The starting design is an 86-residue, four-helix minibinder set against a largely helical surface of an ArsR/SmtB family transcription factor from Sphingomonas.

Target sequence: MMENELFKALADPTRRAIFEKLAGGSMNASALRDGMKISQPAMSQHLAVLRSARLVREERQGRFVNYEVDPEGLALIATWLTKYRAYWPARIDALKILLKDMEP

Starting design: SLSPEEREAIRREVRRVLLEAIAEAERYDEPADAFLAFVDVVERGLGISRTAAFVGALYLLVIPSREGRERGVAVLIEAAERRAEQ

Folding the sequences together gives this model.
């Protein structure tokens, strides 16, 4: 259940771009839309999907709503990895291959 | 703005820190502990926020595609570039 929501949430390039912007800090929806060429309703739908997957959370600041990477997402990822420990060596190996390819 | 030389140095720094993070992660039998140790090394090693280290690590170690891993590297490079401009 959680695994499907995580992968579905990050399958879309626009949602990946939103999530990556939030790696740099919290932002409101208007700031997130800047430079992305999507409508306000589309942004709201993307944020709802990311929030449902527990990757993003809302933080109220007066009448403004900011979005940030959900710190509980880290705990959910750790729990997921405990369930699927057989995948871990392959994940490490794949990263080693990428880093070898980065070598000049 | 950073010069091409400064950007290449940051790319090498990110690669070096990621290799160190793998080495630390491999000290743990439990993948959850290994993942958290990886995040800690990236955060400290690059001098970046834990949020950026987490997003990078998620892409590098959880998302199953090579394209995802490449985006994880990009997240970390961007975070390290912002640090260098301070």
């Amino acid at each position: 259940m959680m695994e499907n929501e995580l992968f579905k949430a990050l399958a879309d390039p626009t949602r990946r771009a939103i999530f990556e912007k939030l790696a740099g800090g919290s932002m409101n929806a208007s700031a997130l839309r800047d430079g992305m060429k999507i409508s306000q309703p589309a942004m709201s739908q993307h944020l709802a999907v990311l929030r449902s997957a527990r990757l993003v959370r809302e933080e109220r600041q007066g009448r403004f709503v900011n979005y940030e990477v959900d710190p509980e997402g880290l705990a959910l990822i750790a729990t997921w990895l405990t369930k699927y420990r057989a995948y871990w060596p392959a994940r490490i190996d794949a990263l080693k291959i990428l880093l070898k390819d980065m070598e000049p | 703005s950073l010069s091409p030389e400064e950007r290449e140095a940051i790319r090498r720094e990110v690669r070096r820190v990621l290799l160190e993070a793998i080495a630390e992660a491999e000290r743990y039998d439990e993948p959850a502990d290994a993942f958290l140790a990886f995040v800690d090394v990236v955060e400290r090693g690059l001098g970046i926020s834990r949020t950026a280290a987490f997003v990078g690590a998620l892409y590098l170690l959880v998302i199953p595609s090579r394209e995802g891993r490449e985006r994880g590297v990009a997240v970390l490079i961007e975070a390290a570039e912002r640090r260098a401009e301070q």

The binder's first helix lies along the target's C-terminal stretch, from L95 to E103. Its second helix meets the target face running from L74 to W88, while its third reaches across the target's F19, A23, V69 and I77. The fourth brings charged side chains up to the target's R16, E20 and D101.

All structures and outcomes described here come from model predictions, not from experiments. Each step makes one mutation in the template, meaning the best design so far, and is judged against it.

## Step 1: L36I

L36I, in the binder's second helix, is predicted to be deleterious. Leucine rests against the target's L74, whereas isoleucine finds no lasting partner. The two are the same size, but isoleucine branches nearer the backbone, which may leave it the wrong shape to reach L74.

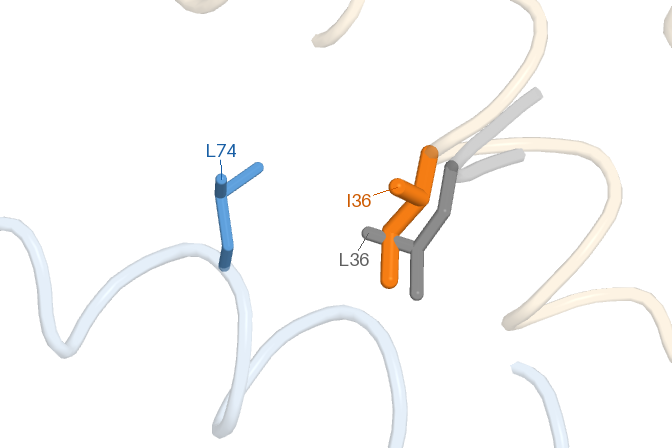
L36I beside the target's L74, with the old side chain in gray, the new one in orange and target residues in blue. Here and below, any dashes link polar atoms that lie close in one sampled model; the text goes by what most predictions agree on, which may be fewer bonds.

## Step 2: P31F

P31F, at the start of the second helix, is predicted to be strongly deleterious. Proline nestles against the target's L81, R85 and W88. With phenylalanine the binder cannot be placed reliably, so there are no new contacts to read. A large ring may simply not fit where the compact proline sits.

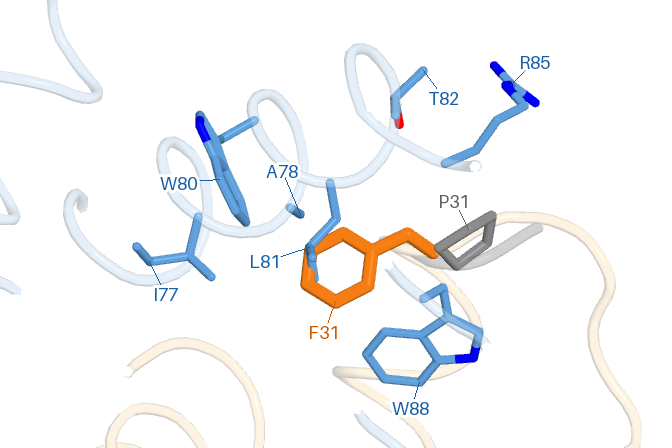
P31F, with the variant laid onto the earlier design's pose, among the target's I77, A78, W80, L81, T82, R85 and W88.

## Step 3: V75K

The prediction for V75K, in the fourth helix, is strongly deleterious. Valine lies against the target's E20, and lysine keeps that contact while adding a salt bridge. Elsewhere, the binder's E26 gains the target's I92, but its E30 loses a hydrogen bond to T82 and its F35 leaves L74 and I77. An attractive local charge pair apparently cannot pay for disturbing the wider fit.

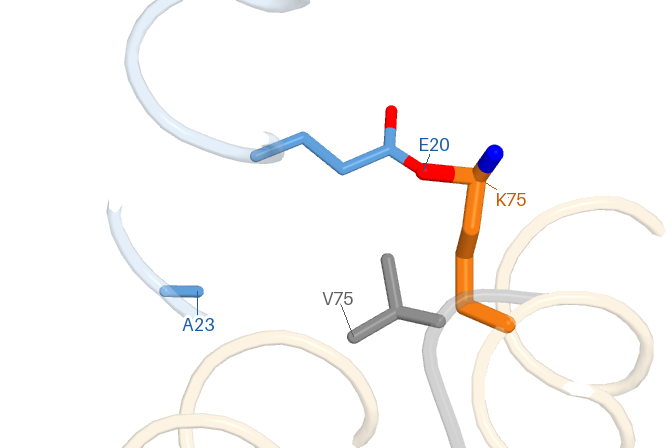
V75K near the target's E20 and A23.

## Step 4: R71K

R71K, also in the fourth helix, is predicted to be highly deleterious. Arginine forms a salt bridge with the target's E20, despite lying near the positive R16. Lysine keeps the charge but only grazes E20, and the binder's F35 and L36 lose hydrophobic contacts. Arginine's longer reach and broad hydrogen-bonding tip probably matter beyond charge alone.

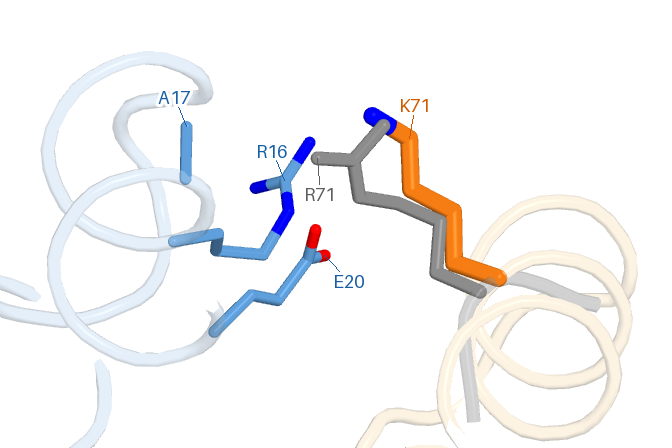
R71K with the target's R16, A17 and E20.

## Step 5: E30K

Reversing a charge in the loop before the second helix, E30K is predicted to be strongly deleterious. Glutamate hydrogen-bonds to the target's T82 and forms a salt bridge with R85. Lysine does neither and only brushes R85, which is likely to repel it. New contacts elsewhere, with the target's I92 and L81, do not compensate.

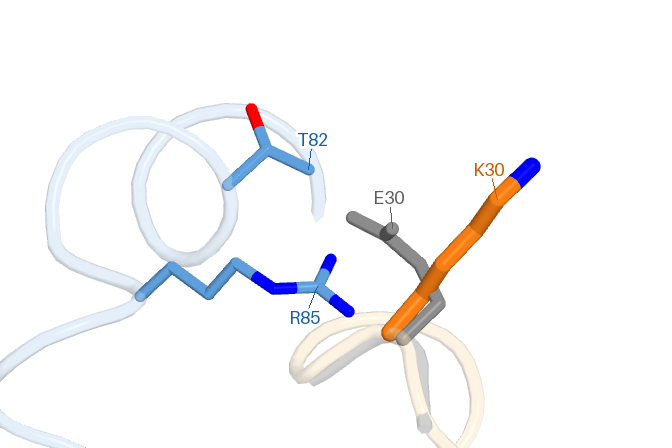
E30K next to the target's T82 and R85.

## Step 6: V75N

V75N is predicted to be deleterious by a wide margin. Asparagine hardly meets the target's E20, where valine sits snugly. As with lysine, the binder's E30 loses its bond to the target's T82, and its F35 loses L74 and I77. Two different polar replacements causing the same distant losses suggests that the small, nonpolar valine helps seat the whole binder.

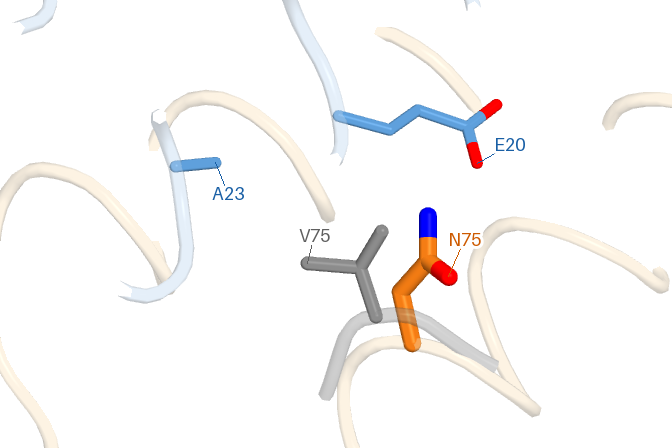
V75N alongside the target's E20 and A23.

## Step 7: R71H

R71H comes out as strongly deleterious in the prediction. Histidine, shorter than arginine and mostly uncharged, gives up the salt bridge and makes only glancing contact with the target's E20. The binder's F35 and L36 also slip off the target's L74, and its F54 off V69, hinting that the bridge steadies other parts of the interface.

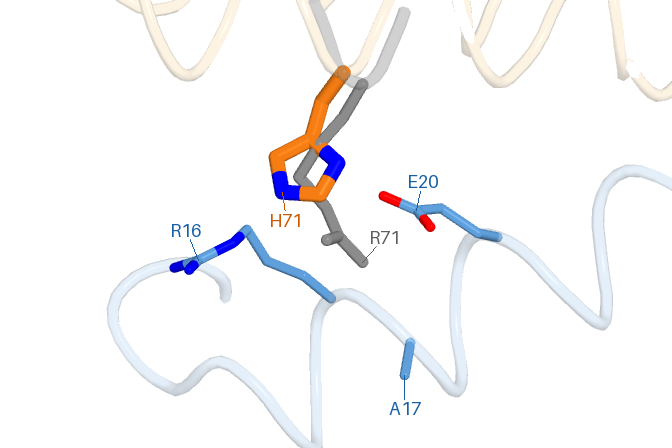
R71H by the target's R16, A17 and E20.

## Step 8: F54E

F54E, in the third helix, is predicted to be beneficial. Phenylalanine touches the target's V69, G73, L74 and I77, while glutamate retains only L74. The binder's V62 gains the target's F7, but its P31 loses L81, and its F35 and L36 lose L74. These mostly thinner contacts do not explain the improvement, although the site may welcome a polar tip. The E54 design becomes the template.

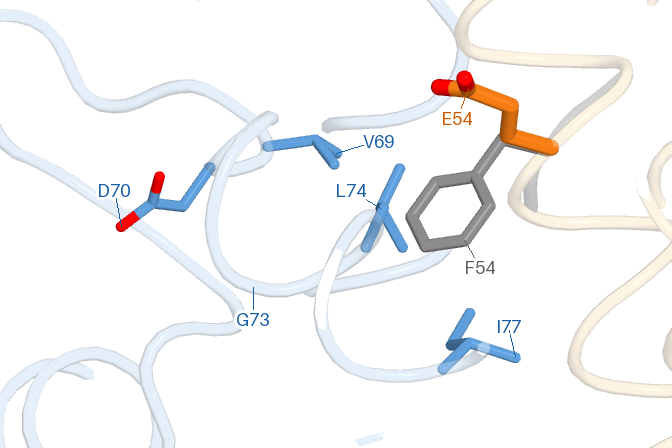
F54E among the target's V69, D70, G73, L74 and I77.

## Step 9: V55M

At the next position along the third helix, V55M is predicted to be deleterious. Valine fits against the target's F19, A23 and V69. Methionine keeps F19 and A23 but trades the nonpolar V69 for the charged E20. The longer chain seems to spill out of a hydrophobic niche that valine fills well.

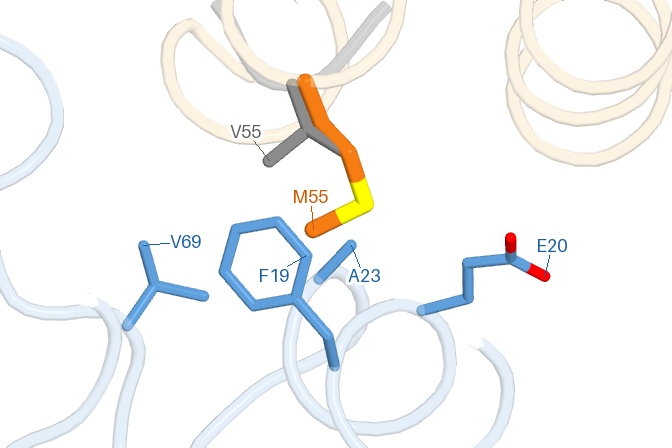
V55M with the target's F19, E20, A23 and V69.

## Step 10: R11Y

R11Y, in the first helix, is predicted to be neutral. Like arginine, tyrosine leans on the target's M102 and hydrogen-bonds to its backbone. Very different side chains can evidently do the same job here, with no apparent need for a positive charge. The template keeps arginine.

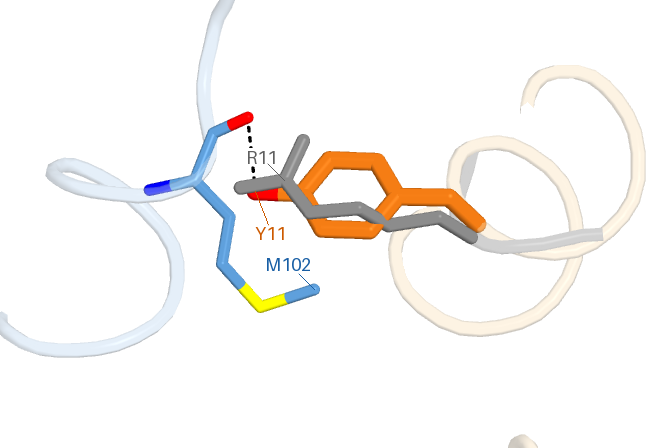
R11Y beside the target's M102.

## Step 11: V62T

The predicted effect of V62T, at the end of the third helix, is deleterious. Valine touches the target's F7 and W80, and its backbone hydrogen-bonds to R91. Threonine preserves the W80 contact and the backbone bond but loses F7, as does the binder's neighboring I63. Since the shape hardly changes, the likely cause is a hydroxyl replacing a methyl group beside aromatic rings.

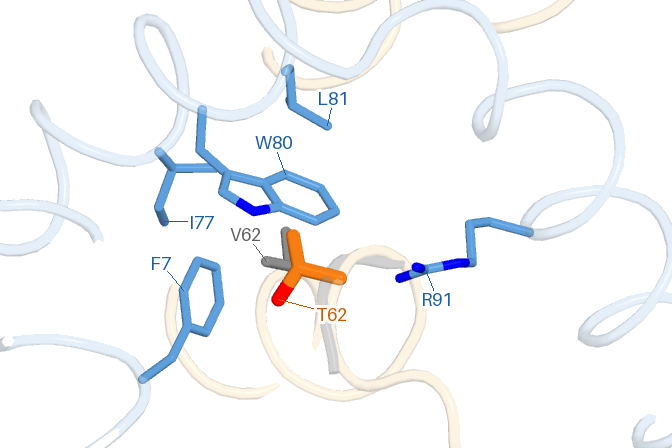
V62T amid the target's F7, I77, W80, L81 and R91.

## Step 12: R71Y

R71Y is predicted to be strongly deleterious. The salt bridge to the target's E20 disappears, and tyrosine settles on no partner of its own. The binder's Y59 also loses its hold on E20, hydrogen bond included, and touches L10 instead, while its L58 leaves the target's F19. Without arginine, this side of the binder appears to shift.

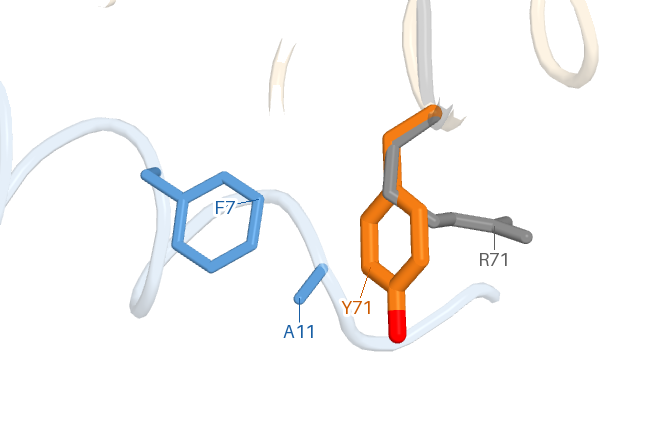
R71Y, with the old binder laid onto the new pose, shown with the target's F7 and A11.

## Step 13: F35E

In the second helix, F35E is predicted to be severely deleterious. Phenylalanine lies against the target's I77 and L81, whereas glutamate only skims A78 and W88. Contacts rearrange widely, and the losses include the salt bridge from the binder's E30 to the target's R85. Glutamate helped at position 54, but here it probably puts a charge on a patch that needs hydrophobic cover.

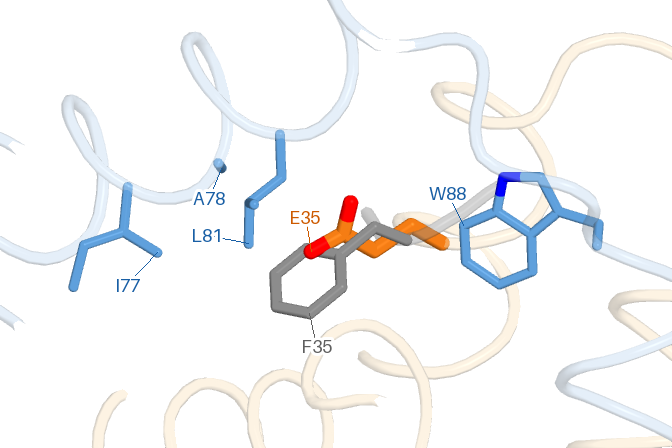
F35E facing the target's I77, A78, L81 and W88.

## Step 14: V55I

V55I adds a single carbon and is predicted to be strongly deleterious. Isoleucine still meets the target's F19 and A23 but, like methionine, loses V69. Both results point to a niche with little spare room. The contacts do not show why isoleucine fares worse, though its stiffer, branched chain may be less able to bend away.

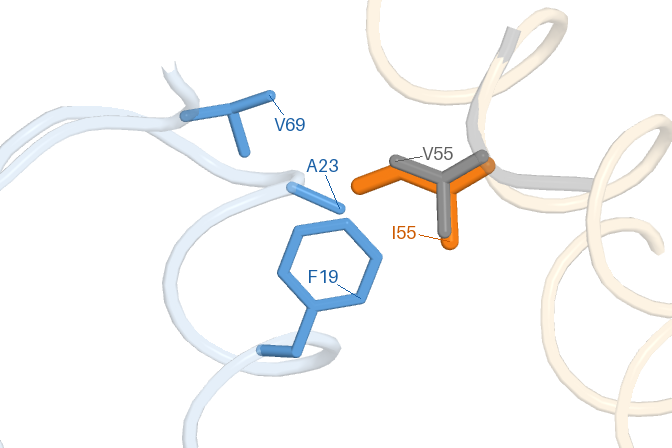
V55I against the target's F19, A23 and V69.

## Step 15: P31W

For P31W, the prediction is strongly deleterious. In this template proline touches the target's R85 and W88. Tryptophan keeps W88 and reaches L81, but it loses R85, and the salt bridge from the binder's adjacent E30 to R85 breaks. As with phenylalanine, bulk is a plausible culprit, along with the loss of proline's rigidity at the start of a helix.

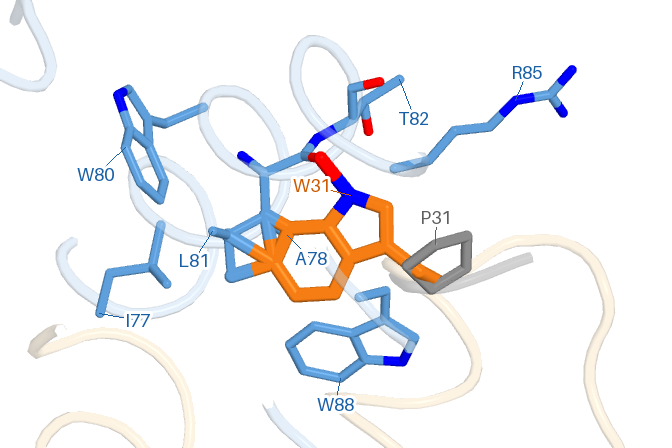
P31W among the target's I77, A78, W80, L81, T82, R85 and W88.

## Step 16: L19V

L19V, in the first helix, is predicted to be neutral. Leucine rests on the target's L99, which the shorter valine scarcely reaches. The binder's R15 and L18 also cover L99, which may make this contact dispensable. Leucine stays in the template.

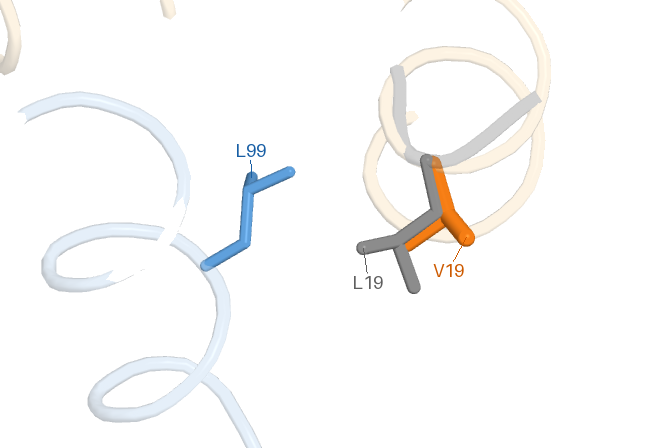
L19V near the target's L99.

## Step 17: R11H

R11H leaves the prediction essentially unchanged, making it neutral. Histidine loses arginine's hydrogen bond to the backbone of the target's M102 and keeps only a faint touch on that residue. Tyrosine preserved the bond and histidine does not, yet they fare alike, so the bond probably contributes little. Arginine is retained.

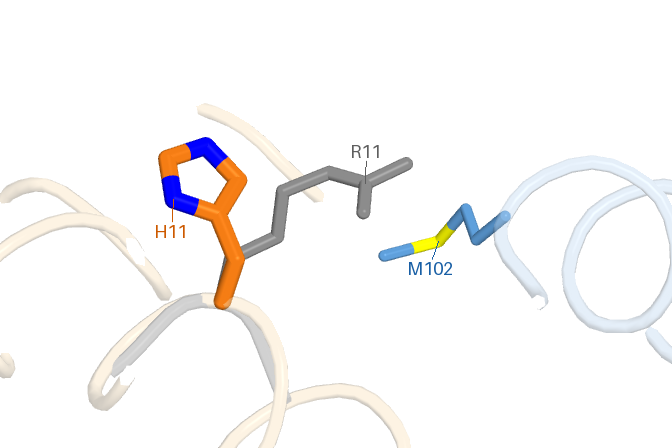
R11H next to the target's M102.

## Step 18: E54Y

E54Y is predicted to be beneficial. Where glutamate touches only the target's L74, tyrosine spans V69, G73 and L74 and hydrogen-bonds to the backbone of G73. The binder's P31 regains the target's L81, and its F35 and L36 regain L74. Tyrosine seems to combine much of phenylalanine's nonpolar contact with a polar tip, a feature it shares with glutamate. The Y54 design becomes the template.

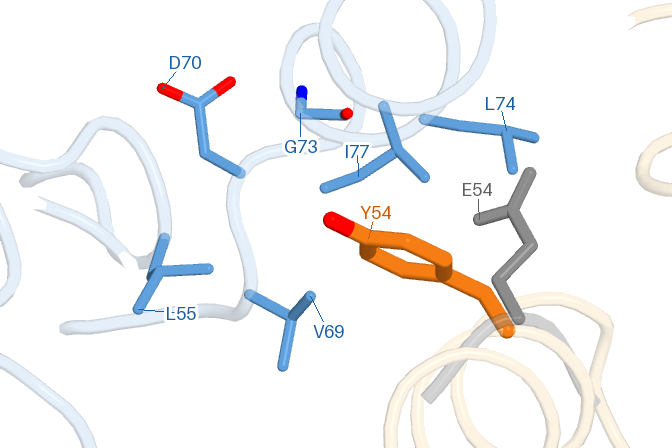
E54Y with the target's L55, V69, D70, G73, L74 and I77.

## Step 19: R71D

R71D is predicted to be strongly deleterious. Aspartate swaps arginine's salt bridge with the target's E20 for one with R16, and now brings a negative charge close to E20. The binder's E67 meanwhile loses its own bridge to R16, so the new pairing seems merely to displace an existing one. Like the other replacements here, aspartate fails to hold E20.

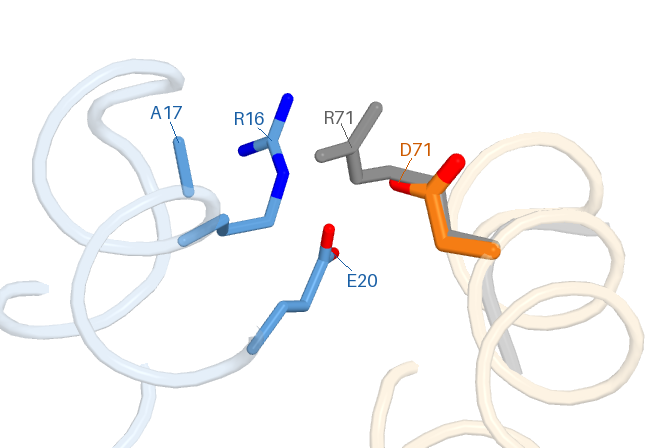
R71D near the target's R16, A17 and E20.

## What the target wants

The best design overall comes from step 18. It differs from the start only by F54Y, reached by way of glutamate, and its interface is predicted with confidence.

Final design: SLSPEEREAIRREVRRVLLEAIAEAERYDEPADAFLAFVDVVERGLGISRTAAYVGALYLLVIPSREGRERGVAVLIEAAERRAEQ

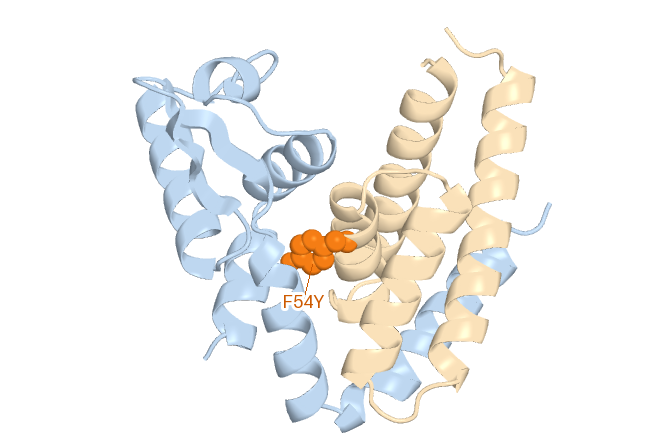
The whole final complex, with the target in pale blue, the binder in pale orange and the side chain that differs from the start as orange spheres.

The predictions favor a closely fitted hydrophobic center. The binder needs a large nonpolar side chain such as F35 over the target's I77 and L81, and L36 against L74. At binder position 54, tyrosine does best of the residues tried, probably by pairing a ring with a hydrogen bond to the backbone of the target's G73.

Elsewhere, compact side chains are preferred. The binder's P31 suits the target's R85 and W88, its V55 fits beside F19, A23 and V69, its V62 lies by W80, and its V75 sits against E20. Among the charged residues, the predictions favor the binder's E30 opposite the target's R85 and, specifically, arginine at position 71 opposite E20. Binder positions 11 and 19, facing the target's C-terminal stretch, tolerate the changes tried without gaining from them.

The changes to avoid are added bulk at binder positions 31 and 55, early branching at 36, polar or charged groups at 35, 62 and 75, and charge reversal at 30 or 71. A new salt bridge is not enough to raise predicted affinity when it costs contacts elsewhere, and even conservative swaps can upset the modelled fit.